Client: My target is sporulation protein YqfC from Eubacteriales: MKNPVKNRKKDVEMLADSIGIPGTSVSLPVLTLIGNKEMYIENIKSIMEYDDTCVKVLTRRGVVYIAGERLDIGYLDEDEISIKGKIIEITFD

The starting minibinder is: SPELYKAPAFTLKLKLTKDENGQPKLHVSLTVLQSDEEISEEEHEKLKEEAKKEIREAMKEVEENKELSEEEKERNLRRLKHMILIVENQ

Structure prediction before any mutation:
């Protein structure tokens, strides 16, 4: 039971596949912050901008703007990104 | 109609500055803008390959730079590698 959120995300993705939607994210974006030094965004569509002060992430609900200092990607796959650094502002488009 | 994609415009910028100790720092930035222009899958892949080529050329320039510390090189090469993945996932 250590990762119940992870199991529920997997269940939602399996349902999307069963109704014929390809691996495109149909779920709402989920943002997780660990203080102001690390964050995760799940169910993303794509990355629109990346540098050491800004990350812009396209989601089904619009663009999530992350502003900060020394920003860096920890990992990135087709539907999830982790961002490390000093996170100063998160704006929803 | 055939499969159509919105045409992306990829912009890679490299900017050299100096930190508070006078040491060079490199800032790399990737922007992806989507236009209303629709293009074929073949043209879409060509734009992505051209963008990846530009990023790989920037990686070579970072590797060969004689003024950057090894830490700055590693940091920026990591960022550029993630930028290749961003382009791939478009």
């Amino acid at each position: 039971m250590k990762n119940p959120v992870k199991n529920r995300k997997k269940d939602v993705e399996m349902l999307a596949d069963s109704i014929g939607i390809p691996g495109t994210s149909v779920s709402l974006p989920v943002l997780t912050l660990i203080g102001n030094k690390e964050m995760y965004i799940e169910n993303i569509k794509s990355i629109m901008e990346y540098d050491d002060t800004c990350v812009k992430v396209l989601t089904r609900r619009g663009v999530v703007y992350i502003a900060g200092e020394r920003l860096d990607i920890g990992y990135l796959d087709e539907d999830e990104i982790s961002i490390k650094g000093k996170i100063i502002e998160i704006t929803f488009d | 109609s055939p499969e159509l994609y919105k045409a992306p415009a990829f912009t890679l910028k490299l900017k050299l500055t100096k930190d508070e100790n006078g040491q060079p720092k490199l800032h790399v930035s990737l922007t992806v803008l989507q236009s209303d222009e629709e293009i074929s899958e073949e043209e879409h892949e060509k734009l992505k390959e051209e963008a990846k080529k530009e990023i790989r050329e920037a990686m070579k320039e970072v590797e060969e730079n004689k003024e950057l510390s090894e830490e700055e090189k590693e940091r920026n090469l990591r960022r550029l590698k993630h930028m290749i993945l961003i382009v791939e996932n478009q």

Consultant: Every structure and every change in binding we discuss is a prediction, not a measurement.

Client: My colleague thinks the first step, V32I, R79I and H82I, binds more poorly than the starting design. Is that true?

Consultant: Yes, predicted binding is far poorer. On the binder's second helix, Arg79 rests against target Tyr50, hydrogen-bonds to the Leu71 backbone and forms a salt bridge with Asp72. Ile79 only meets target Asp52. Binder Ile82 adds target Tyr50 and Asp72 to histidine's contact with Ile73, while Ile32, on the binder's third strand, holds target Met48 as valine does. The binder shifts and loses hydrogen bonds to target Asp51 and Asp52. Lost polar contacts may explain the drop, but no swap is isolated.

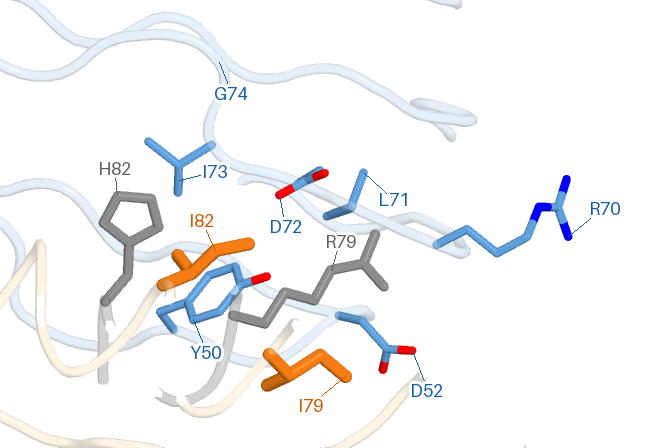
R79I and H82I near target Tyr50, Asp52, Asp72 and Ile73, with old side chains gray, new ones orange and target residues blue. Only one of the repeated predictions is pictured each time, with dashes for its possible hydrogen bonds; some don't hold up in repeat predictions, and the text doesn't count them.

Client: So the start remains the current lead. Would L30Q likely compromise its hold?

Consultant: Yes, likely severely. Binder Leu30 pairs its backbone with that of target Tyr50, joining strand to strand. Glutamine keeps that bond, but binder Ser29 loses its hydrogen bond to target Asp51. Leucine may help seat the strand, though the contacts hardly explain so large a loss.

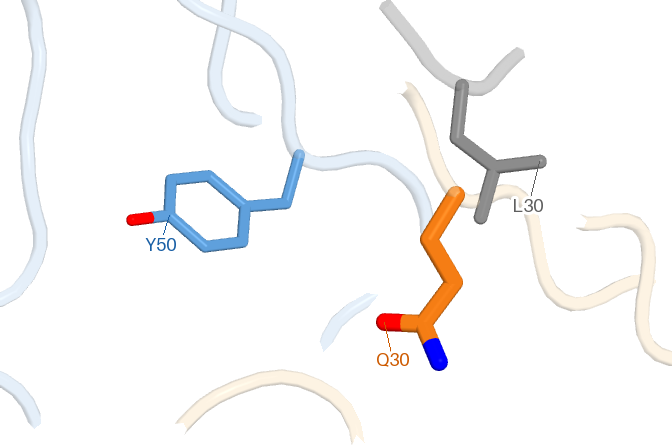
L30Q beside target Tyr50.

Client: What happens to binding with I86L?

Consultant: It likely falls sharply. Ile86, on the binder's second helix, nestles among target Ile47, Tyr50 and Leu76. Leucine keeps these and adds Ile73, while binder Arg79 loses its salt bridge to target Asp72. Both side chains are hydrophobic and equal in size, so I infer that shape matters here.

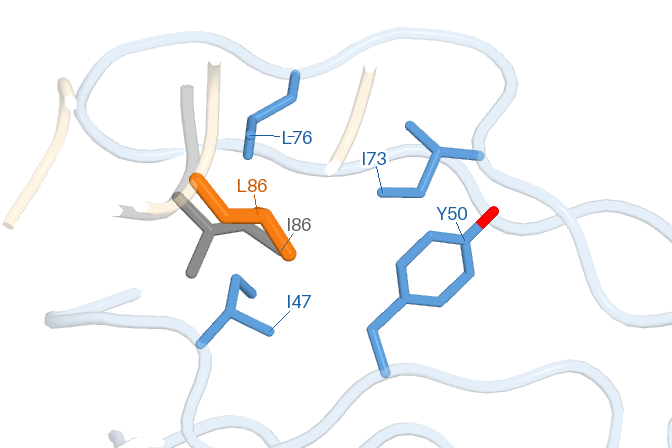
I86L among target Ile47, Tyr50, Ile73 and Leu76.

Client: Does L30M give better affinity than the current lead has?

Consultant: No, poorer predicted affinity. The backbone bond to target Tyr50 survives, so the contacts offer no explanation. Methionine costs less than glutamine, perhaps because it better preserves leucine's hydrophobic character.

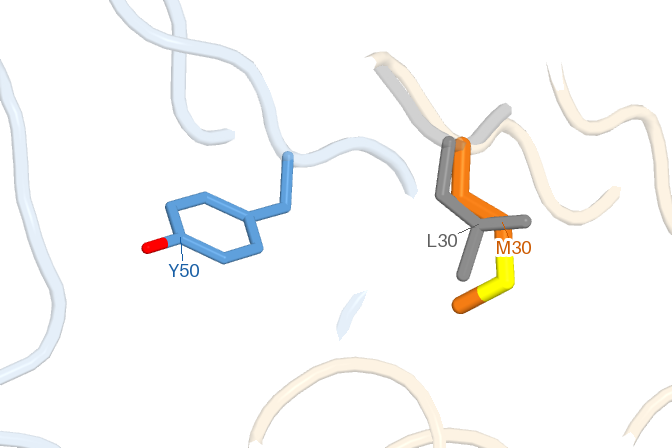
L30M beside target Tyr50.

Client: True or false: K53Q, R79A and L85R together make a weaker binder.

Consultant: True, it is predicted to be weaker. Binder Ala79 merely grazes target Tyr50 and cannot make arginine's polar bonds. Binder Arg85 trades leucine's faint contact with target Leu76 for hydrogen bonds to the Ile73 and Gly74 backbones. Position 53, on the binder's first helix, has no lasting target contact either way. The binder shifts, and its new contacts apparently fail to repay the losses.

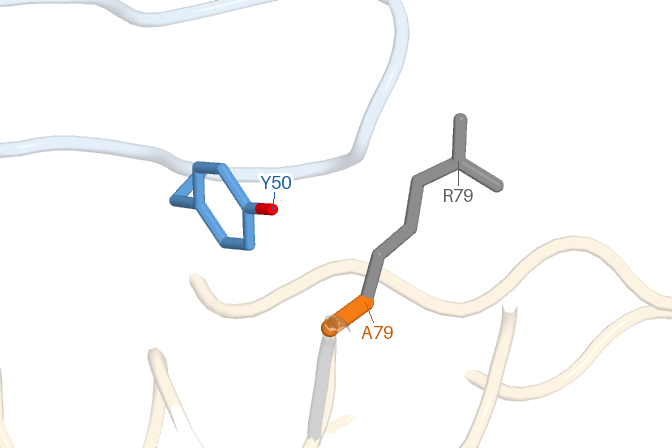
R79A near target Tyr50, with the old binder overlaid on the new pose.

Client: Label L30Q, R78L and N89I as gain, loss or neutral.

Consultant: A large predicted loss. On the second helix, Leu78 gives up arginine's salt bridge to target Asp72, and Ile89 touches target Glu78 as asparagine does. Binder Gln30 keeps its backbone pairing, but Gln90 loses its bond to the target's Ile47 backbone. L30Q is very costly alone, so the other swaps cannot be judged.

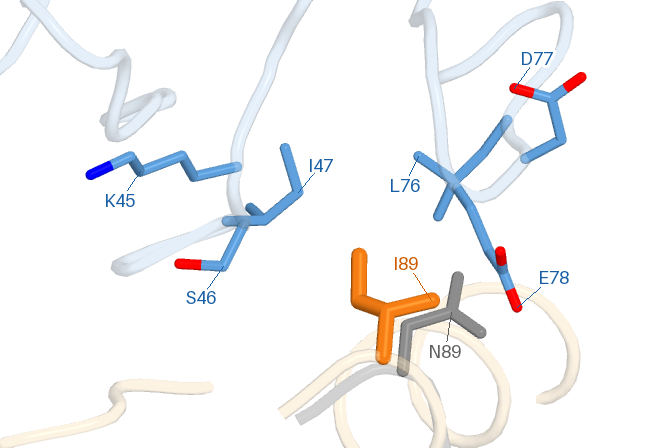
N89I near target Leu76, Asp77 and Glu78.

Client: My colleague expects poorer binding from H27N, S29I and L30H. Do you agree?

Consultant: Yes, far poorer in the prediction, with no reliable placement on the target. In the current lead, these strand residues hydrogen-bond to target Asp52, Asp51 and Tyr50, respectively. Isoleucine lacks serine's hydroxyl, which might contribute, but the new contacts are unknown.

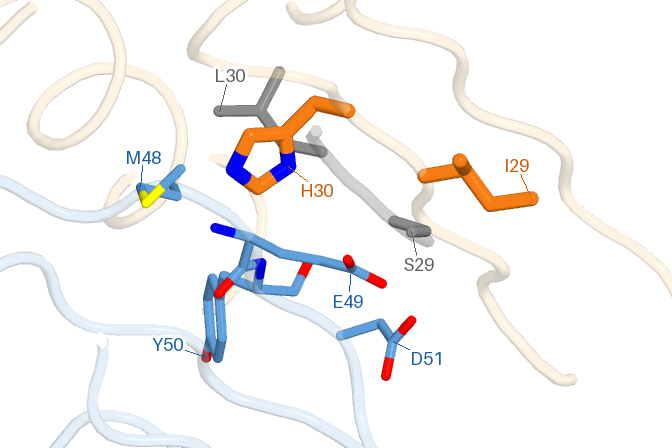
L30H and S29I overlaid on the earlier pose, near target Met48, Glu49, Tyr50 and Asp51.

Client: Would S29L, I86W and N89H compromise the hold?

Consultant: Yes, likely by a lot, and how this variant docks is uncertain. It removes the serine that bonds to target Asp51 and replaces the asparagine beside target Glu78. Tryptophan may also crowd the patch that binder Ile86 occupies, though that is conjecture.

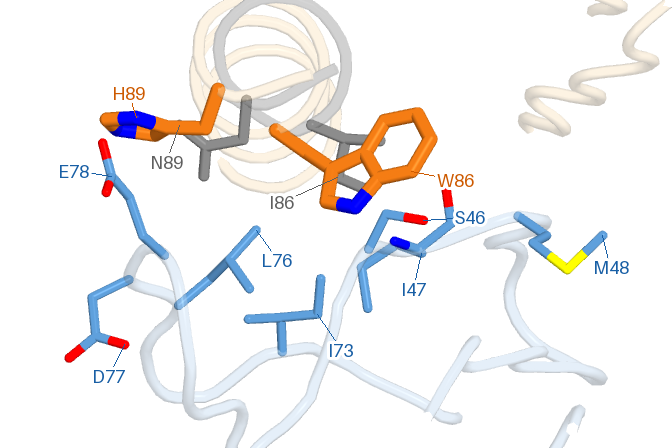
I86W and N89H overlaid on the earlier pose, near target Ile47, Ile73, Leu76 and Glu78.

Client: What happens with H27R, L30K and I86L?

Consultant: Binding likely drops steeply. No dependable arrangement emerges, so I cannot say whether binder Arg27 replaces histidine's bond to target Asp52. I86L already hurts alone, and lysine puts a charge at binder position 30, which seems to prefer leucine.

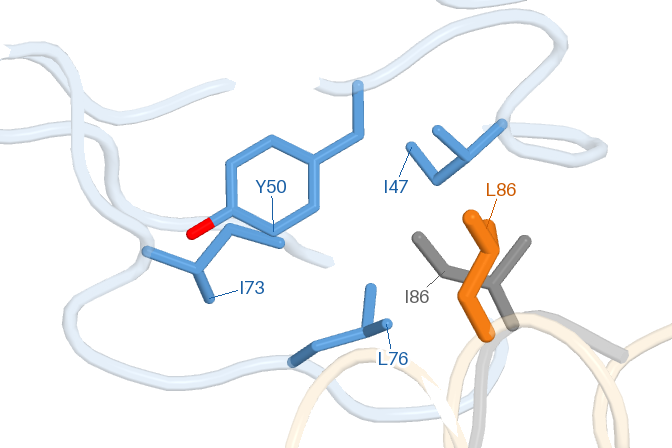
I86L overlaid on the earlier pose, among target Ile47, Tyr50, Ile73 and Leu76.

Client: Do H27P, L33E and R79Q improve affinity?

Consultant: No, computed affinity is much poorer, and the binder's position is unresolved. Proline cannot donate histidine's hydrogen bond to target Asp52, and glutamine lacks arginine's charge for target Asp72. Leu33, on the binder's strand, has no persistent target contact to lose. Any of these swaps could contribute.

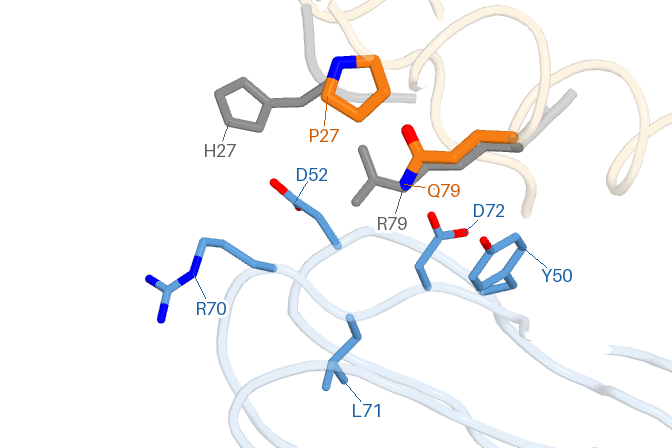
R79Q and H27P overlaid on the earlier pose, near target Tyr50, Asp52 and Asp72.

Client: True or false: I86V weakens binding.

Consultant: True, the predicted weakening is large. Valine retains target Ile47 and Leu76 but no longer reaches Tyr50. Binder Arg79 also loses its salt bridge, although His82 gains hydrogen bonds to target Asp72 and Ile73. Taken with I86L, this suggests the patch needs both isoleucine's length and its branching.

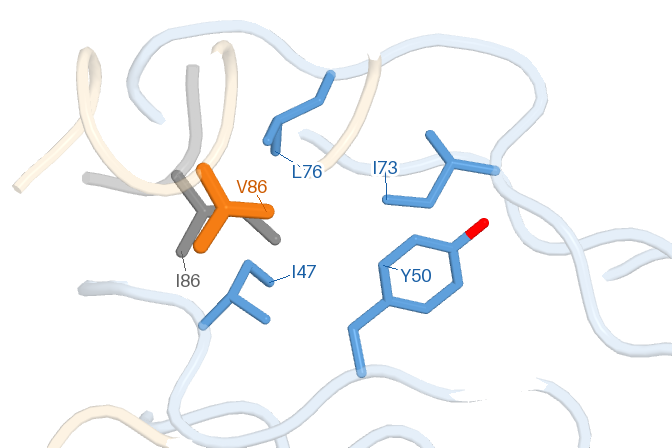
I86V among target Ile47, Tyr50, Ile73 and Leu76.

Client: How would you label V28P: gain, loss or neutral?

Consultant: A predicted gain, so this becomes the current lead. Like valine, proline at this strand position only brushes target Tyr50, Asp51 and Asp52, but neighbouring binder His27 now settles against Asp52. Proline restricts the backbone and may hold the strand in a useful shape, an indirect effect I can only infer.

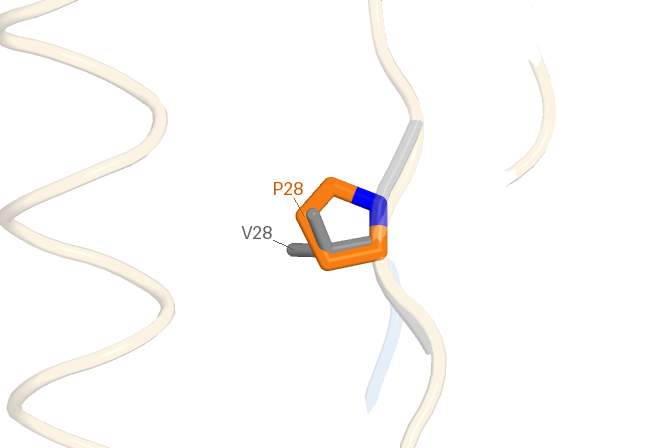
V28P on the binder, with no target residue close enough to draw.

Client: With Pro28 carried forward, my colleague thinks adding L85R weakens binding. Is that so?

Consultant: Yes, the prediction agrees. In the current lead, binder Leu85 leans on target Leu76. Arginine keeps that contact and adds a hydrogen bond to the Leu76 backbone. Perhaps that bond does not repay the cost of drawing a charged group partly out of water.

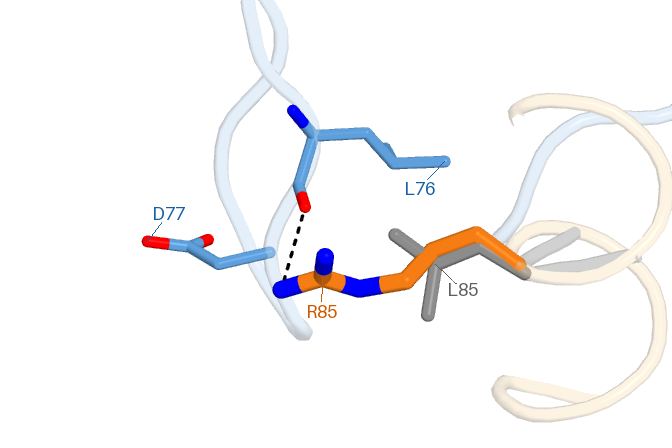
L85R beside target Leu76 and Asp77.

Client: Would R75Y, H82N and L85R loosen the hold?

Consultant: Yes, they likely would. On the second helix, Tyr75 engages target Asp52, Arg70, Leu71 and Asp72, where arginine has no stable partner. Binder Asn82 keeps the contact with target Ile73 and hydrogen-bonds to its backbone and to Asp72. However, binder Arg85 scarcely reaches target Leu76, binder Ser29 loses its bond to target Asp51, and binder Lys25 approaches the similarly charged target Arg70. Those costs may outweigh the additions.

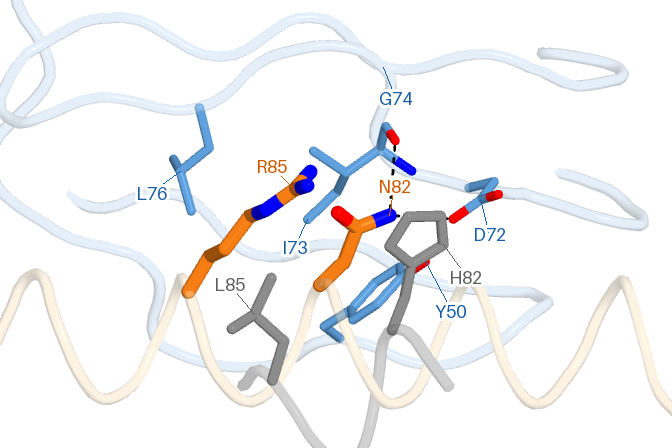
H82N and L85R near target Tyr50, Asp72, Ile73 and Leu76.

Client: What happens with L30F, R79K and Q90I?

Consultant: Binding likely goes far down. Binder Lys79 keeps arginine's partners and forms salt bridges with target Asp52 and Asp72, and binder Phe30 keeps the backbone pairing. But Ile90, at the binder's tip, forfeits glutamine's bond to the target's Ile47 backbone and only skims Ser46. That loss or the replacement of binder Leu30 could be responsible; this step cannot separate them.

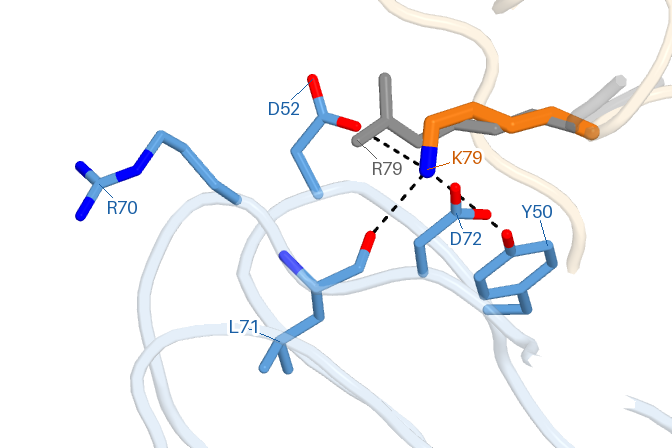
R79K near target Tyr50, Asp52, Leu71 and Asp72.

Client: Do R75Y, R79L and H82N give better affinity than the current lead has?

Consultant: Yes, better predicted affinity, and all three join Pro28 in the current lead. Binder Tyr75, unlike arginine, lies against target Asp52 and Arg70 and hydrogen-bonds to Asp52. Binder Leu79 gives up the bond to target Leu71 but covers Tyr50 and Asp52. Binder Asn82 keeps touching target Ile73 and hydrogen-bonds to Tyr50 and Asp72. Binder His27 and Ser29 lose their hydrogen bonds, so the helix seems to take over polar work from the strand. R75Y and H82N also appear in a losing combination with L85R, so their company evidently matters.

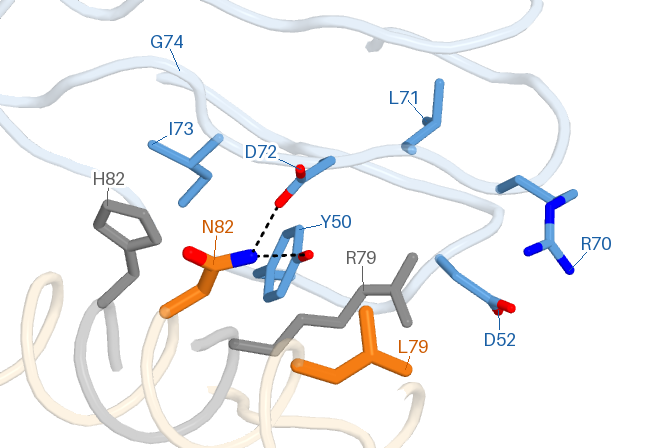
R79L and H82N near target Tyr50, Asp52, Asp72 and Ile73.

Client: True or false: adding R78Y makes a weaker binder.

Consultant: True, much weaker as modelled. Binder Arg78 forms a salt bridge with target Asp72 and bonds to the Ile73 backbone. Tyrosine still touches and hydrogen-bonds to Asp72, but loses the charge pairing and the backbone bond, while binder Leu79 slips off target Tyr50. A positive charge appears valuable opposite this aspartate.

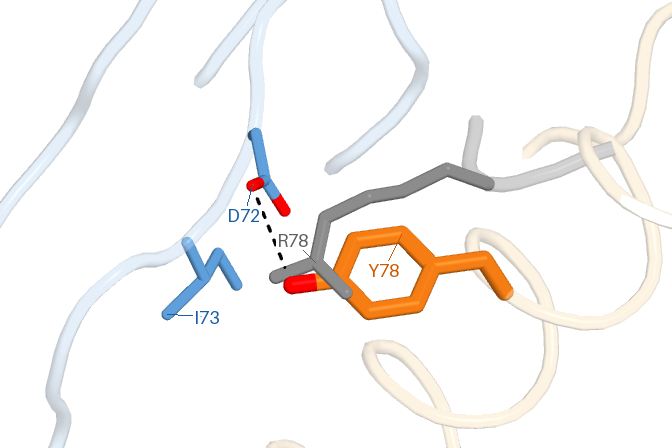
R78Y beside target Asp72 and Ile73.

Client: Gain, loss or neutral for A7K, K53Q and L85R?

Consultant: Neutral in the prediction, so the current lead stays. Binder positions 7, in a loop, and 53 make no sustained target contact before or after. Binder Arg85 exchanges contact with target Leu76 for bonds to the Ile73 and Gly74 backbones. Binder Ile86 also leaves target Leu76, while binder Ser29 regains its bond to target Asp51. These changes may roughly cancel.

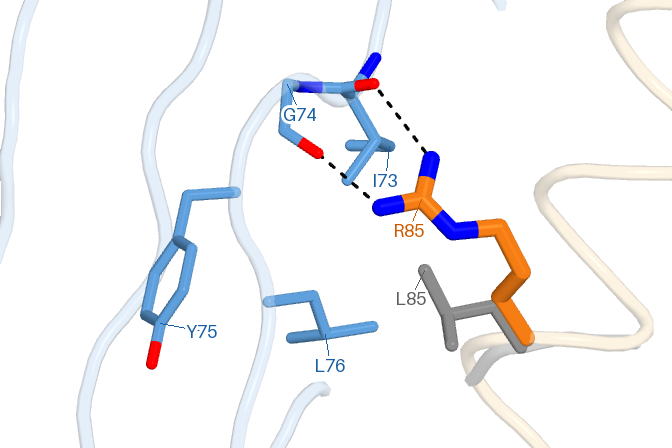
L85R near target Ile73, Gly74, Tyr75 and Leu76.

Client: My colleague suspects that the V32M, L79F and L85I variant binds more poorly. What is your opinion?

Consultant: I expect the same, by a wide margin. Binder Met32 keeps target Met48 and adds Ile47, binder Phe79 adds target Asp51 and Asp72, and binder Ile85 stays on target Leu76. Yet binder Tyr75 and Asn82 lose their hydrogen bonds to target Asp52 and Tyr50, respectively, and binder Lys25 nears target Arg70. Extra bulk may disturb the polar network, though no single swap can be blamed.

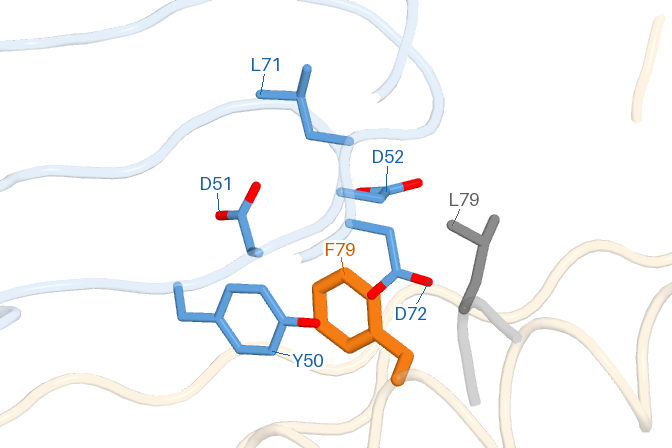
L79F near target Tyr50, Asp51, Asp52 and Asp72.

Client: Which design comes out best overall?

Consultant: The one carrying V28P, R75Y, R79L and H82N, predicted to bind far better than the start and with a confidently modelled interface: SPELYKAPAFTLKLKLTKDENGQPKLHPSLTVLQSDEEISEEEHEKLKEEAKKEIREAMKEVEENKELSEEEKEYNLRLLKNMILIVENQ

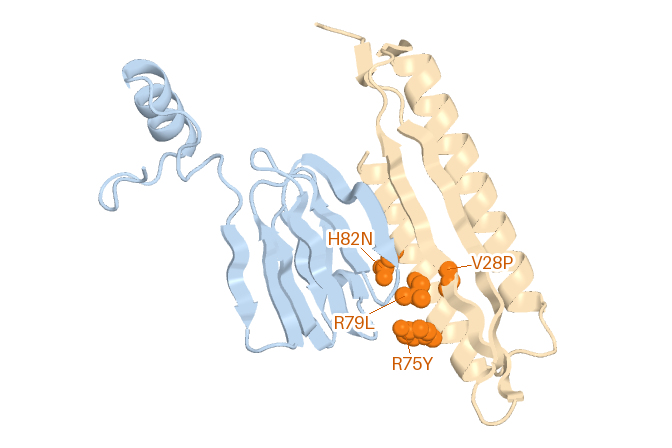
The final complex, with the target pale blue, the binder pale orange and side chains that differ from the start as orange spheres.

Client: What does this target want from a binder?

Consultant: The predictions favor a strand and a helix working together. On the strand, binder Leu30 and Val32 pair with the backbones of target Tyr50 and Met48, with Pro28 nearby. On the helix, they favor hydrophobic side chains over the target's Ile47, Tyr50, Ile73 and Leu76: binder Leu79, Met83, Leu85 and especially Ile86. Around these they favor matched polar groups: binder Tyr75 for target Asp52, positively charged binder Arg78 for target Asp72, and compact binder Asn82 for target Tyr50 and Asp72. The amides of binder Asn89 and Gln90 bond to the target backbone at Asp77 and Ile47.

They disfavor replacing binder Leu30, reshaping or shortening Ile86, and removing the charge of Arg78. Arginine at binder position 85 brings no predicted benefit, and phenylalanine at 79 is suspect, though it appears only alongside other swaps. Extra contacts often accompany poorer predicted binding, so weigh each swap by what it disturbs as well as by what it adds.